User: The target is a bacterial glucose 1-dehydrogenase: MAEREIWSVEKIRNLFDLTGKTAIVTGGSGAFGHDAAKGLAAYGANVVVTSRRAEKIEAAAADIAGATGAKVKAVSCDVIDPDSVEAMVQETVTEFGGVDILVTAAGEADRHPAEEFPIDAWQKVMDSLVKGTYLCCQSAGRQMIKQGGGKIITVGSVRGELGHPGGYSAYGTAKGAVHLLTKQLSTEWAKYHINVNSIAPCIFWTPLTQQVIEDPELKKIFLSRIPWGRVADPQDFIGAVVFLASAASDFVTGEIMAVDGGSTAG

The starting nanobody, numbered sequentially along its chain, is: QVQLVESGGGLVQAGGSLRLSCAASGFSKYPDAMAWYRQAPGKEREWVAAIFPDYGLIKYADSVKGRFTISRDNAKNTVYLQMNSLKPEDTAVYYCYVENFGDYWGQGTQVTVSA

The predicted pose of the binder on its target:
Amino acid sequence: MAEREIWSVEKIRNLFDLTGKTAIVTGGSGAFGHDAAKGLAAYGANVVVTSRRAEKIEAAAADIAGATGAKVKAVSCDVIDPDSVEAMVQETVTEFGGVDILVTAAGEADRHPAEEFPIDAWQKVMDSLVKGTYLCCQSAGRQMIKQGGGKIITVGSVRGELGHPGGYSAYGTAKGAVHLLTKQLSTEWAKYHINVNSIAPCIFWTPLTQQVIEDPELKKIFLSRIPWGRVADPQDFIGAVVFLASAASDFVTGEIMAVDGGSTAG
Amino acid sequence: QVQLVESGGGLVQAGGSLRLSCAASGFSKYPDAMAWYRQAPGKEREWVAAIFPDYGLIKYADSVKGRFTISRDNAKNTVYLQMNSLKPEDTAVYYCYVENFGDYWGQGTQVTVSA
Repeated sequence: MAEREIWSVEKIRNLFDLTGKTAIVTGGSGAFGHDAAKGLAAYGANVVVTSRRAEKIEAAAADIAGATGAKVKAVSCDVIDPDSVEAMVQETVTEFGGVDILVTAAGEADRHPAEEFPIDAWQKVMDSLVKGTYLCCQSAGRQMIKQGGGKIITVGSVRGELGHPGGYSAYGTAKGAVHLLTKQLSTEWAKYHINVNSIAPCIFWTPLTQQVIEDPELKKIFLSRIPWGRVADPQDFIGAVVFLASAASDFVTGEIMAVDGGSTAG
Repeated sequence: QVQLVESGGGLVQAGGSLRLSCAASGFSKYPDAMAWYRQAPGKEREWVAAIFPDYGLIKYADSVKGRFTISRDNAKNTVYLQMNSLKPEDTAVYYCYVENFGDYWGQGTQVTVSA
């Protein structure tokens, strides 16, 4: 019988190390994407950050590089344009030699009462979140197949698991589709040793939600669906991102990981 | 795409009034919140007033209570800040803010209150 490897303490301690890995983070100037990219860089990855807005993404790259000392490259990319996405992946390969990690945090959202939702606005949410996630996974996935493996992390939402009366028929549908796409790609690409997982956040800190902490009436309203008793900070997701990007999660695939303070548990 | 267009800033004498407007486009009629912030020279940006439409709630910073009124025209997706009894310490760049799956800021409009 073949003997299994018994891991050393050193191997166990290094499970989360991303030294020499290359990551793409779409939506890298947004709250989730910026801190995800910073976390990956802090663990040793080279990072490409993307958005449509070149000035914003250049500023984000400089900030992350300054904070971590890592190599960070900004690339303009429109995630709903297949040619733009393919060019972004090829620029990453040219700059860093490959693609080991993809985080798909780009997208736009909108809310309307379901009975009043303009169909063109509804379609824009579906395009940016579902098609945009798919195109990034497809292009990075092709490169990962050539390389013999990789890690893909999609960004879901509590709205993709549970409904909410606040006009989420486009956003919630799109994030539910992202959750199922994650599972689908994980089953198709397991044979290529590509892990595909999702992080499903709750509502996160914004400049305005700081007032929620100090106002009892707003705190009660905003936090009624979060048992942990606070909105998320984008930094709360860093641990999950690094785990799903690293060797620590080699046997984890098709998982929708709620990082939501208990919002979807009950 | 989401756009926030501010107007109504200017120079006014102490005790005077101004009305700021922020026309919002490219997002739902029911954002999570609409607010005004301000930033005086050399100071950090500070919250002034907010509307939380889903709850019918309006909140003000202590420094402006009784002098400023935030209001909204739901049909036009526009938020207003009526500023009365203005003081020199109200001098700042005023920013429109909308929370709707992230934070969106206007370009700012200068309000200058002379003694």

How does it sit?

Model: Its CDR1 lies against the target's D110–P113 loop, and its F101 nestles between that loop and the target's Y168 and Y171. CDR2 covers target L208 and E217–F222, while CDR3 and framework residues surround target P207. All structures and binding effects here come from computation, not measurement.

User: Binder Y30 rests on target P113, and its backbone hydrogen-bonds to R111. Assess whether Y30W damages binding.

Model: It doesn't; predicted binding improves. W30 keeps both contacts and also lies against target R111 and H112, so the larger ring probably covers the loop better. This variant becomes the parent sequence for the next round.

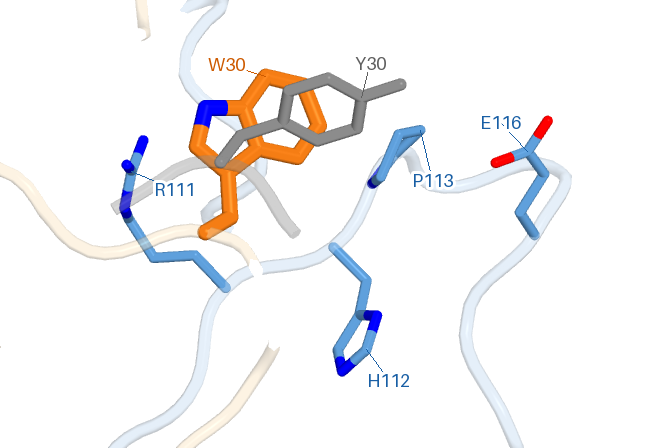
Y30W beside target R111, H112 and P113, with the old side chain gray, the new one orange and target residues blue. The close-ups each come from a single predicted structure, whose polar contacts are dashed; only those that persist from model to model count as bonds in the text.

User: Binder Y97 touches target P207 and L208, and binder D103 touches P207. Which binds more tightly, Y97T/D103N or the parent sequence?

Model: The parent sequence, by a wide predicted margin. The variant has no reliable placement on the target. Losing the ring over a hydrophobic patch may matter, but the two changes cannot be separated.

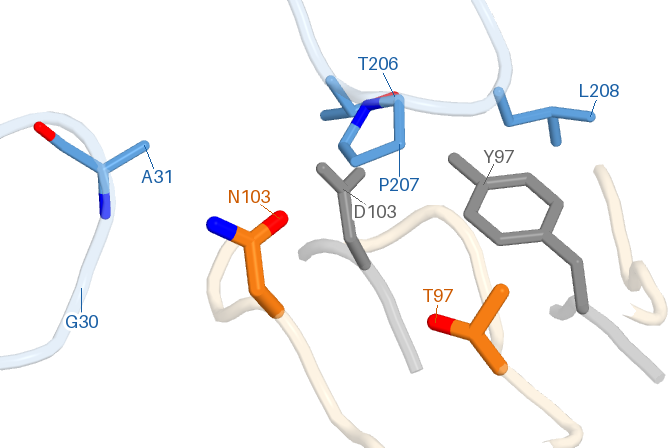
Y97T/D103N with target T206, P207 and L208.

User: True or false: D103L alone, at that P207 contact, strengthens binding.

Model: False; predicted binding weakens. L103 touches target T206 and P207, but binder Y37 loses its hydrogen bond to the P207 backbone. Leucine's added contact may not make up for that.

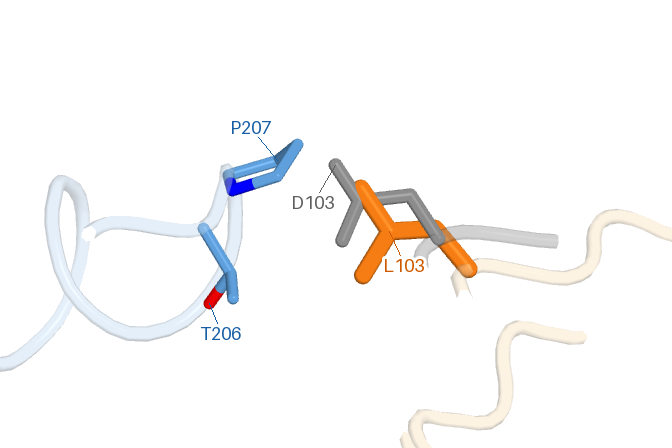
D103L beside target T206 and P207.

User: Binder D54 forms a salt bridge with target R111. Is D54Y a stronger or weaker binder?

Model: Stronger, in the predictions, so it carries forward. Y54 gives up the bridge to lie on target P165 and G166, while binder W30 gains a backbone hydrogen bond with R111 and binder K29 pairs with target E116. A flat ring plausibly suits the exposed backbone of a glycine-rich loop.

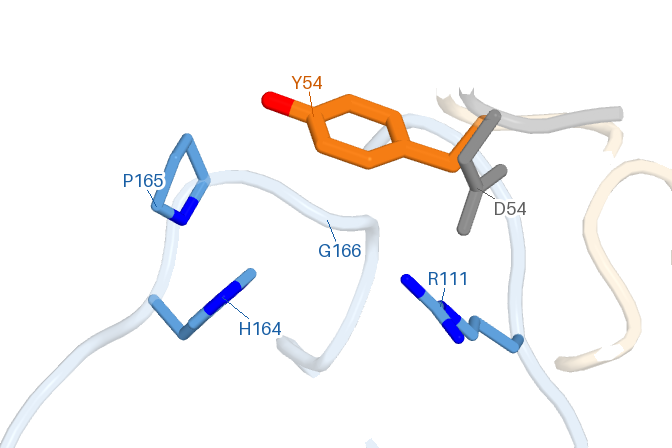
D54Y near target R111, P165 and G166.

User: Binder S28 touches target D110 and hydrogen-bonds to the R111 backbone, while Y97 covers target P207 and L208. Assess whether S28Y/Y97N damages binding.

Model: It does; predicted binding suffers badly, and no dependable pose emerges. Both variants that replace Y97 lose their pose, which suggests its ring matters, though crowding at 28 could also be responsible.

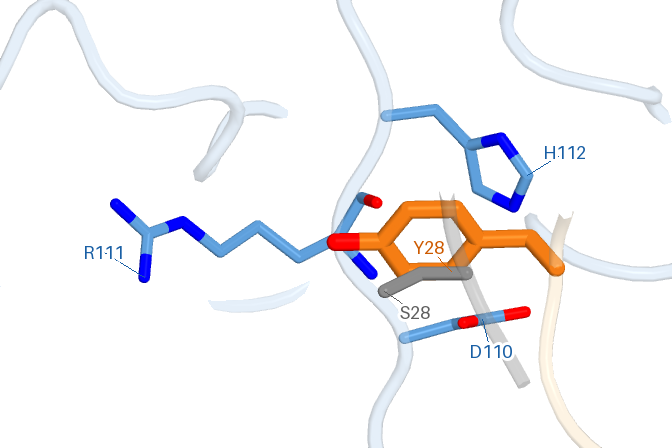
S28Y, laid onto the earlier design's pose, with target D110, R111 and H112.

User: Compare S28R, replacing that same serine, with the parent sequence: which binds more tightly?

Model: The parent sequence is predicted to, by far. R28 forms salt bridges with target E108 and D110, but the serine's bond to R111 goes, as does binder W30's backbone-to-backbone bond there. A long side chain may displace CDR1 despite the matching charges.

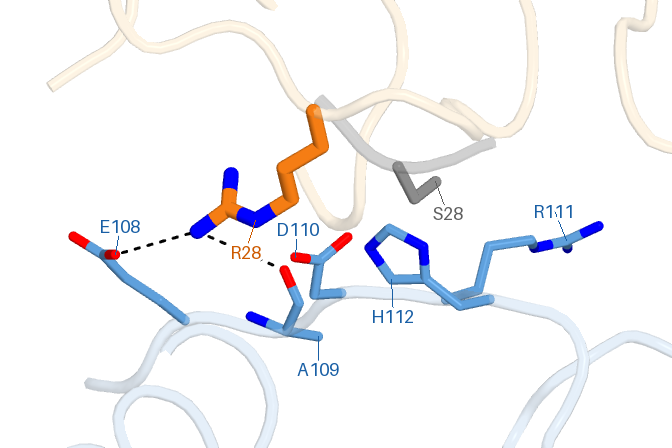
S28R beside target E108, D110 and R111.

User: Binder W30 spans target R111–P113, G166 and G167, and Y54 lies on target P165 and G166. True or false: W30Y/Y54G strengthens binding.

Model: False; predicted binding drops sharply. Y30 touches only target P113, and G54 makes no lasting contact. Together the changes uncover much of both loops, the likely cause.

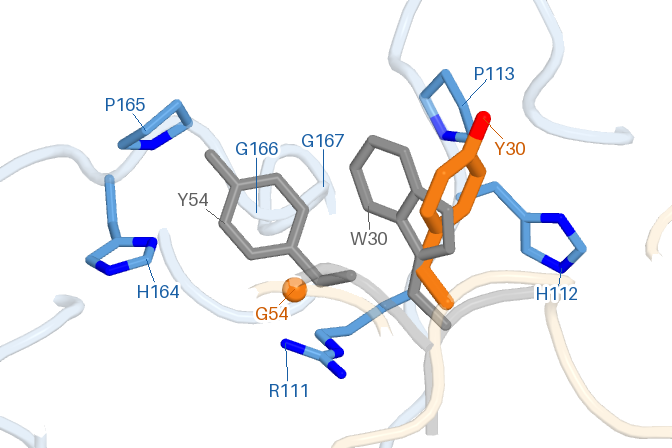
W30Y/Y54G with target R111–P113 and H164–G167.

User: Binder F27 grazes target D110, and binder A33 grazes L208. Is F27M/A33P stronger or weaker?

Model: Neither; it is predicted to be about on par, and the parent sequence stays. M27 has no steady contact and P33 still only brushes L208, so these side chains probably contribute little directly.

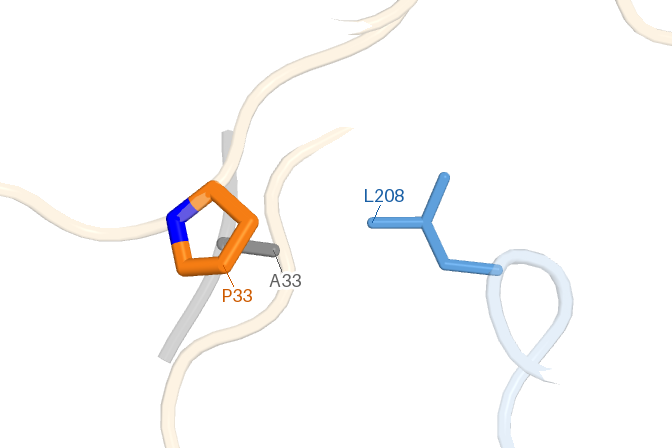
A33P beside target L208.

User: Assess whether Y54L, replacing the ring on target P165 and G166, damages binding.

Model: It does; predicted binding suffers greatly. L54 touches target R111 and G166 but leaves P165, and binder W30 loses G166 and G167. Branched leucine seems a poor substitute for a flat ring here.

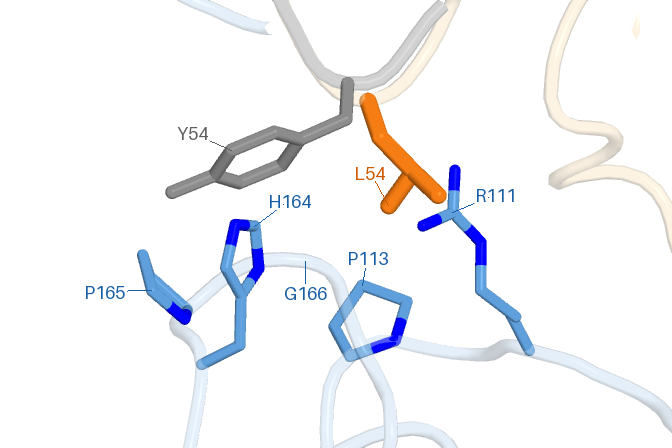
Y54L near target R111, P165 and G166.

User: F27G removes the side chain that grazes target D110. Which binds more tightly, this variant or the parent sequence?

Model: The F27G variant, according to the predictions, and it becomes the parent sequence. The G27 backbone hydrogen-bonds to target H112, and binder Q1 bonds to target E108. Glycine's flexibility may let CDR1 settle more comfortably.

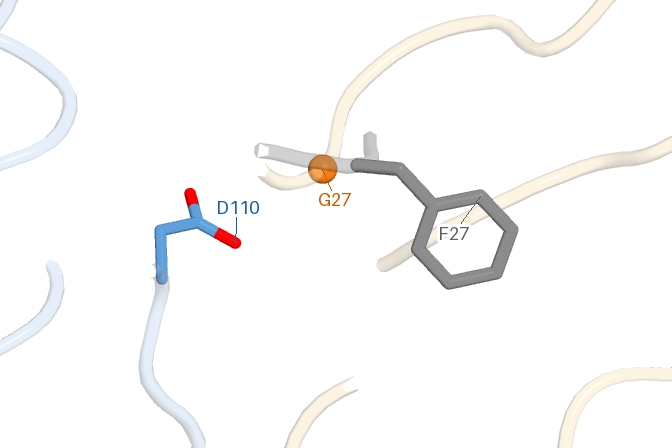
F27G near target D110.

User: Binder G27 now bonds to target H112, and D103 still touches target P207. True or false: G27N/D103P strengthens binding.

Model: False; predicted binding gets weaker. N27 has no steady contact, while P103 still touches P207. Both changes restrict the backbone, so either could be responsible.

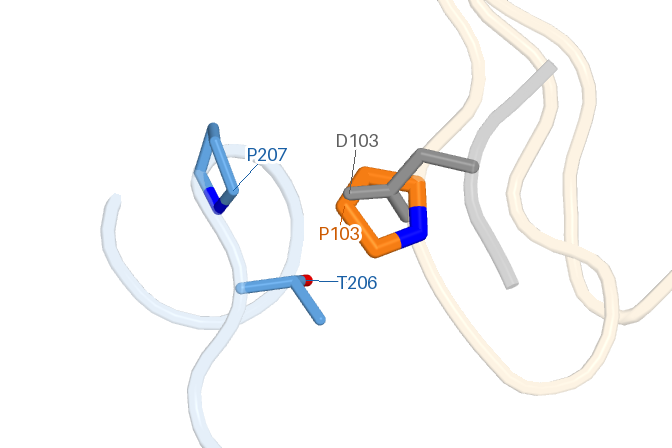
D103P beside target T206 and P207.

User: Binder N100 hydrogen-bonds to target D110 and the A109 backbone. Is N100D stronger or weaker?

Model: Weaker, as modelled. D100 holds neither contact. Aspartate lacks asparagine's hydrogen-bond donor and brings a negative charge near target D110, which probably repels it.

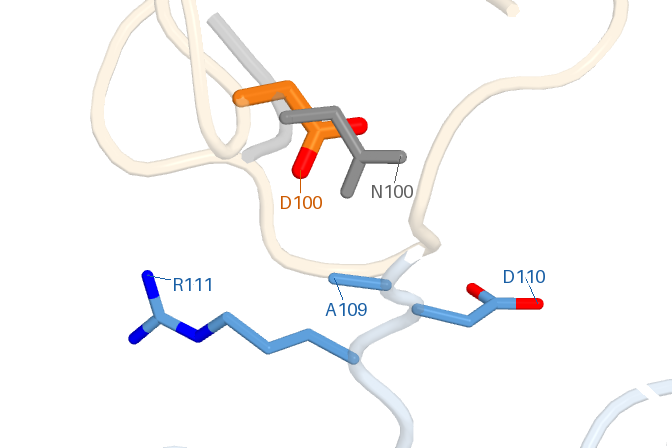
N100D near target A109, D110 and R111.

User: Binder F101 sits among target A109, D110, R111, Y168 and Y171. Assess whether F101L damages binding.

Model: It does; predicted binding suffers. L101 keeps A109 and both tyrosines but no longer reaches D110 or R111, so it apparently underfills the site.

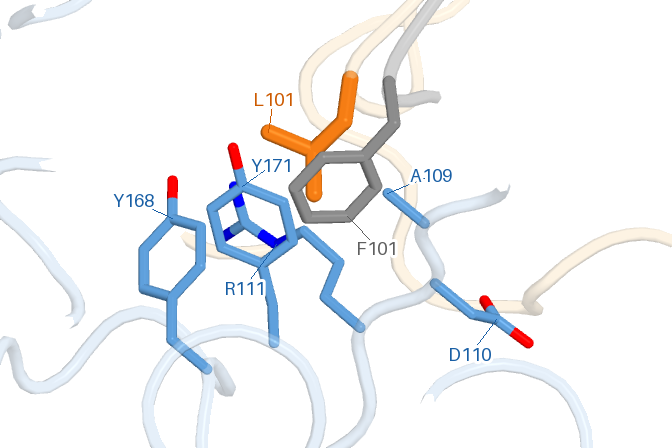
F101L among target A109–R111, Y168 and Y171.

User: Y54F removes the hydroxyl from the ring on target P165 and G166. Which binds more tightly, this variant or the parent sequence?

Model: The parent sequence is expected to. F54 shifts toward target R111–P113, touching G166 and G167 but leaving P165. The hydroxyl may help position the ring, since Y54 bonds to the P165 backbone in the S28R model.

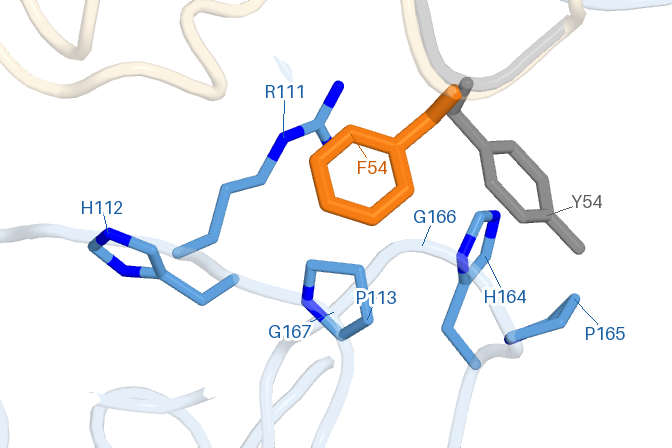
Y54F with target R111–P113 and H164–G167.

User: Binder K59 forms salt bridges with target D215 and E217 and touches L218. True or false: K59E strengthens binding.

Model: False; predicted binding is far weaker, with no trustworthy pose. Placing a negative charge against two acidic residues likely turns attraction into repulsion.

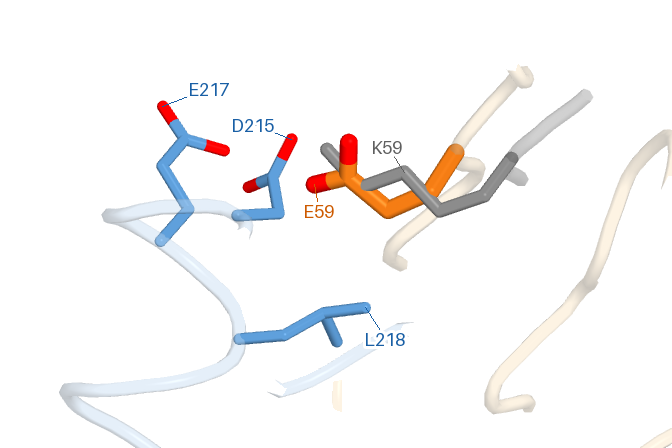
K59E near target D215, E217 and L218.

User: K59R/D103W changes both that bridging lysine and the aspartate on target P207. Is it stronger or weaker?

Model: Stronger, by prediction, and both changes are kept. R59 preserves the two salt bridges, and W103 spreads across target W205, T206 and P207. Its broad ring may offer what leucine could not, but neither change is tested alone, so the credit stays shared.

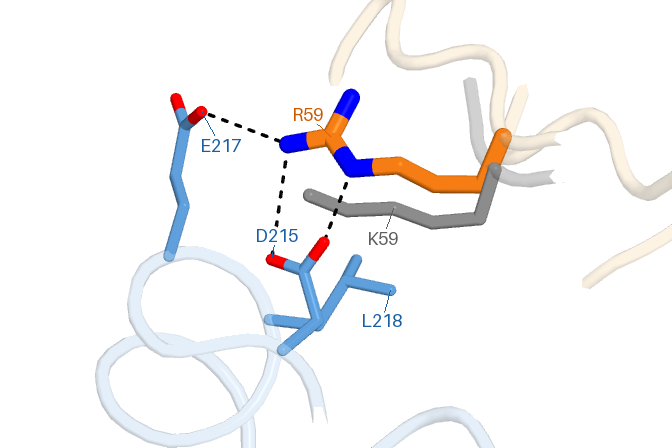
K59R beside target D215, E217 and L218.

User: Which design is best overall?

Model: That one, carrying F27G/Y30W/D54Y/K59R/D103W. It has a confident modelled interface and is predicted to bind far better than the start: QVQLVESGGGLVQAGGSLRLSCAASGGSKWPDAMAWYRQAPGKEREWVAAIFPYYGLIRYADSVKGRFTISRDNAKNTVYLQMNSLKPEDTAVYYCYVENFGWYWGQGTQVTVSA

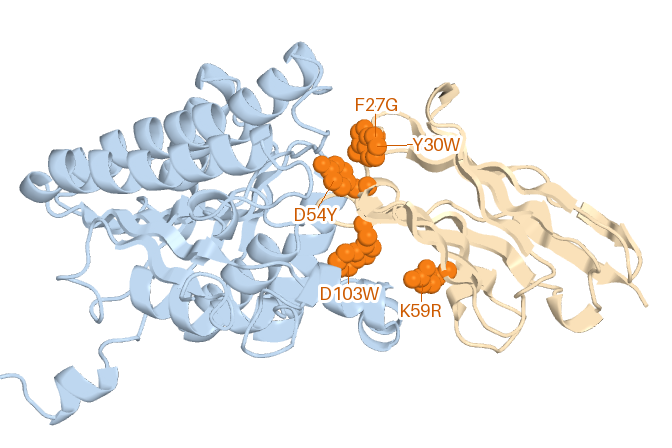
The final complex, with the target pale blue, the binder pale orange and side chains differing from the start as orange spheres.

User: What does this target want from a binder?

Model: The predictions favor broad aromatic side chains on its loops. Binder W30 covers target R111–P113, F101 fills the site beside Y168 and Y171, and Y54 lies along P165–G167, hydrogen-bonding to that backbone in the final model. Binder Y97 and W103 cover the region around target P207, though their evidence comes from paired changes. Binder F52 and Y55 hold the hydrophobic surface around target F222, but are never varied.

The predictions also favor a positive charge at binder 59 facing target D215 and E217, a hydrogen-bond donor at 100, a small serine at 28, and glycine at 27, although its bond to target H112 is absent from the final model. They argue against acids at 59 or 100, bulk at 28, leucine at 54, 101 or 103, and removing the hydroxyl of Y54.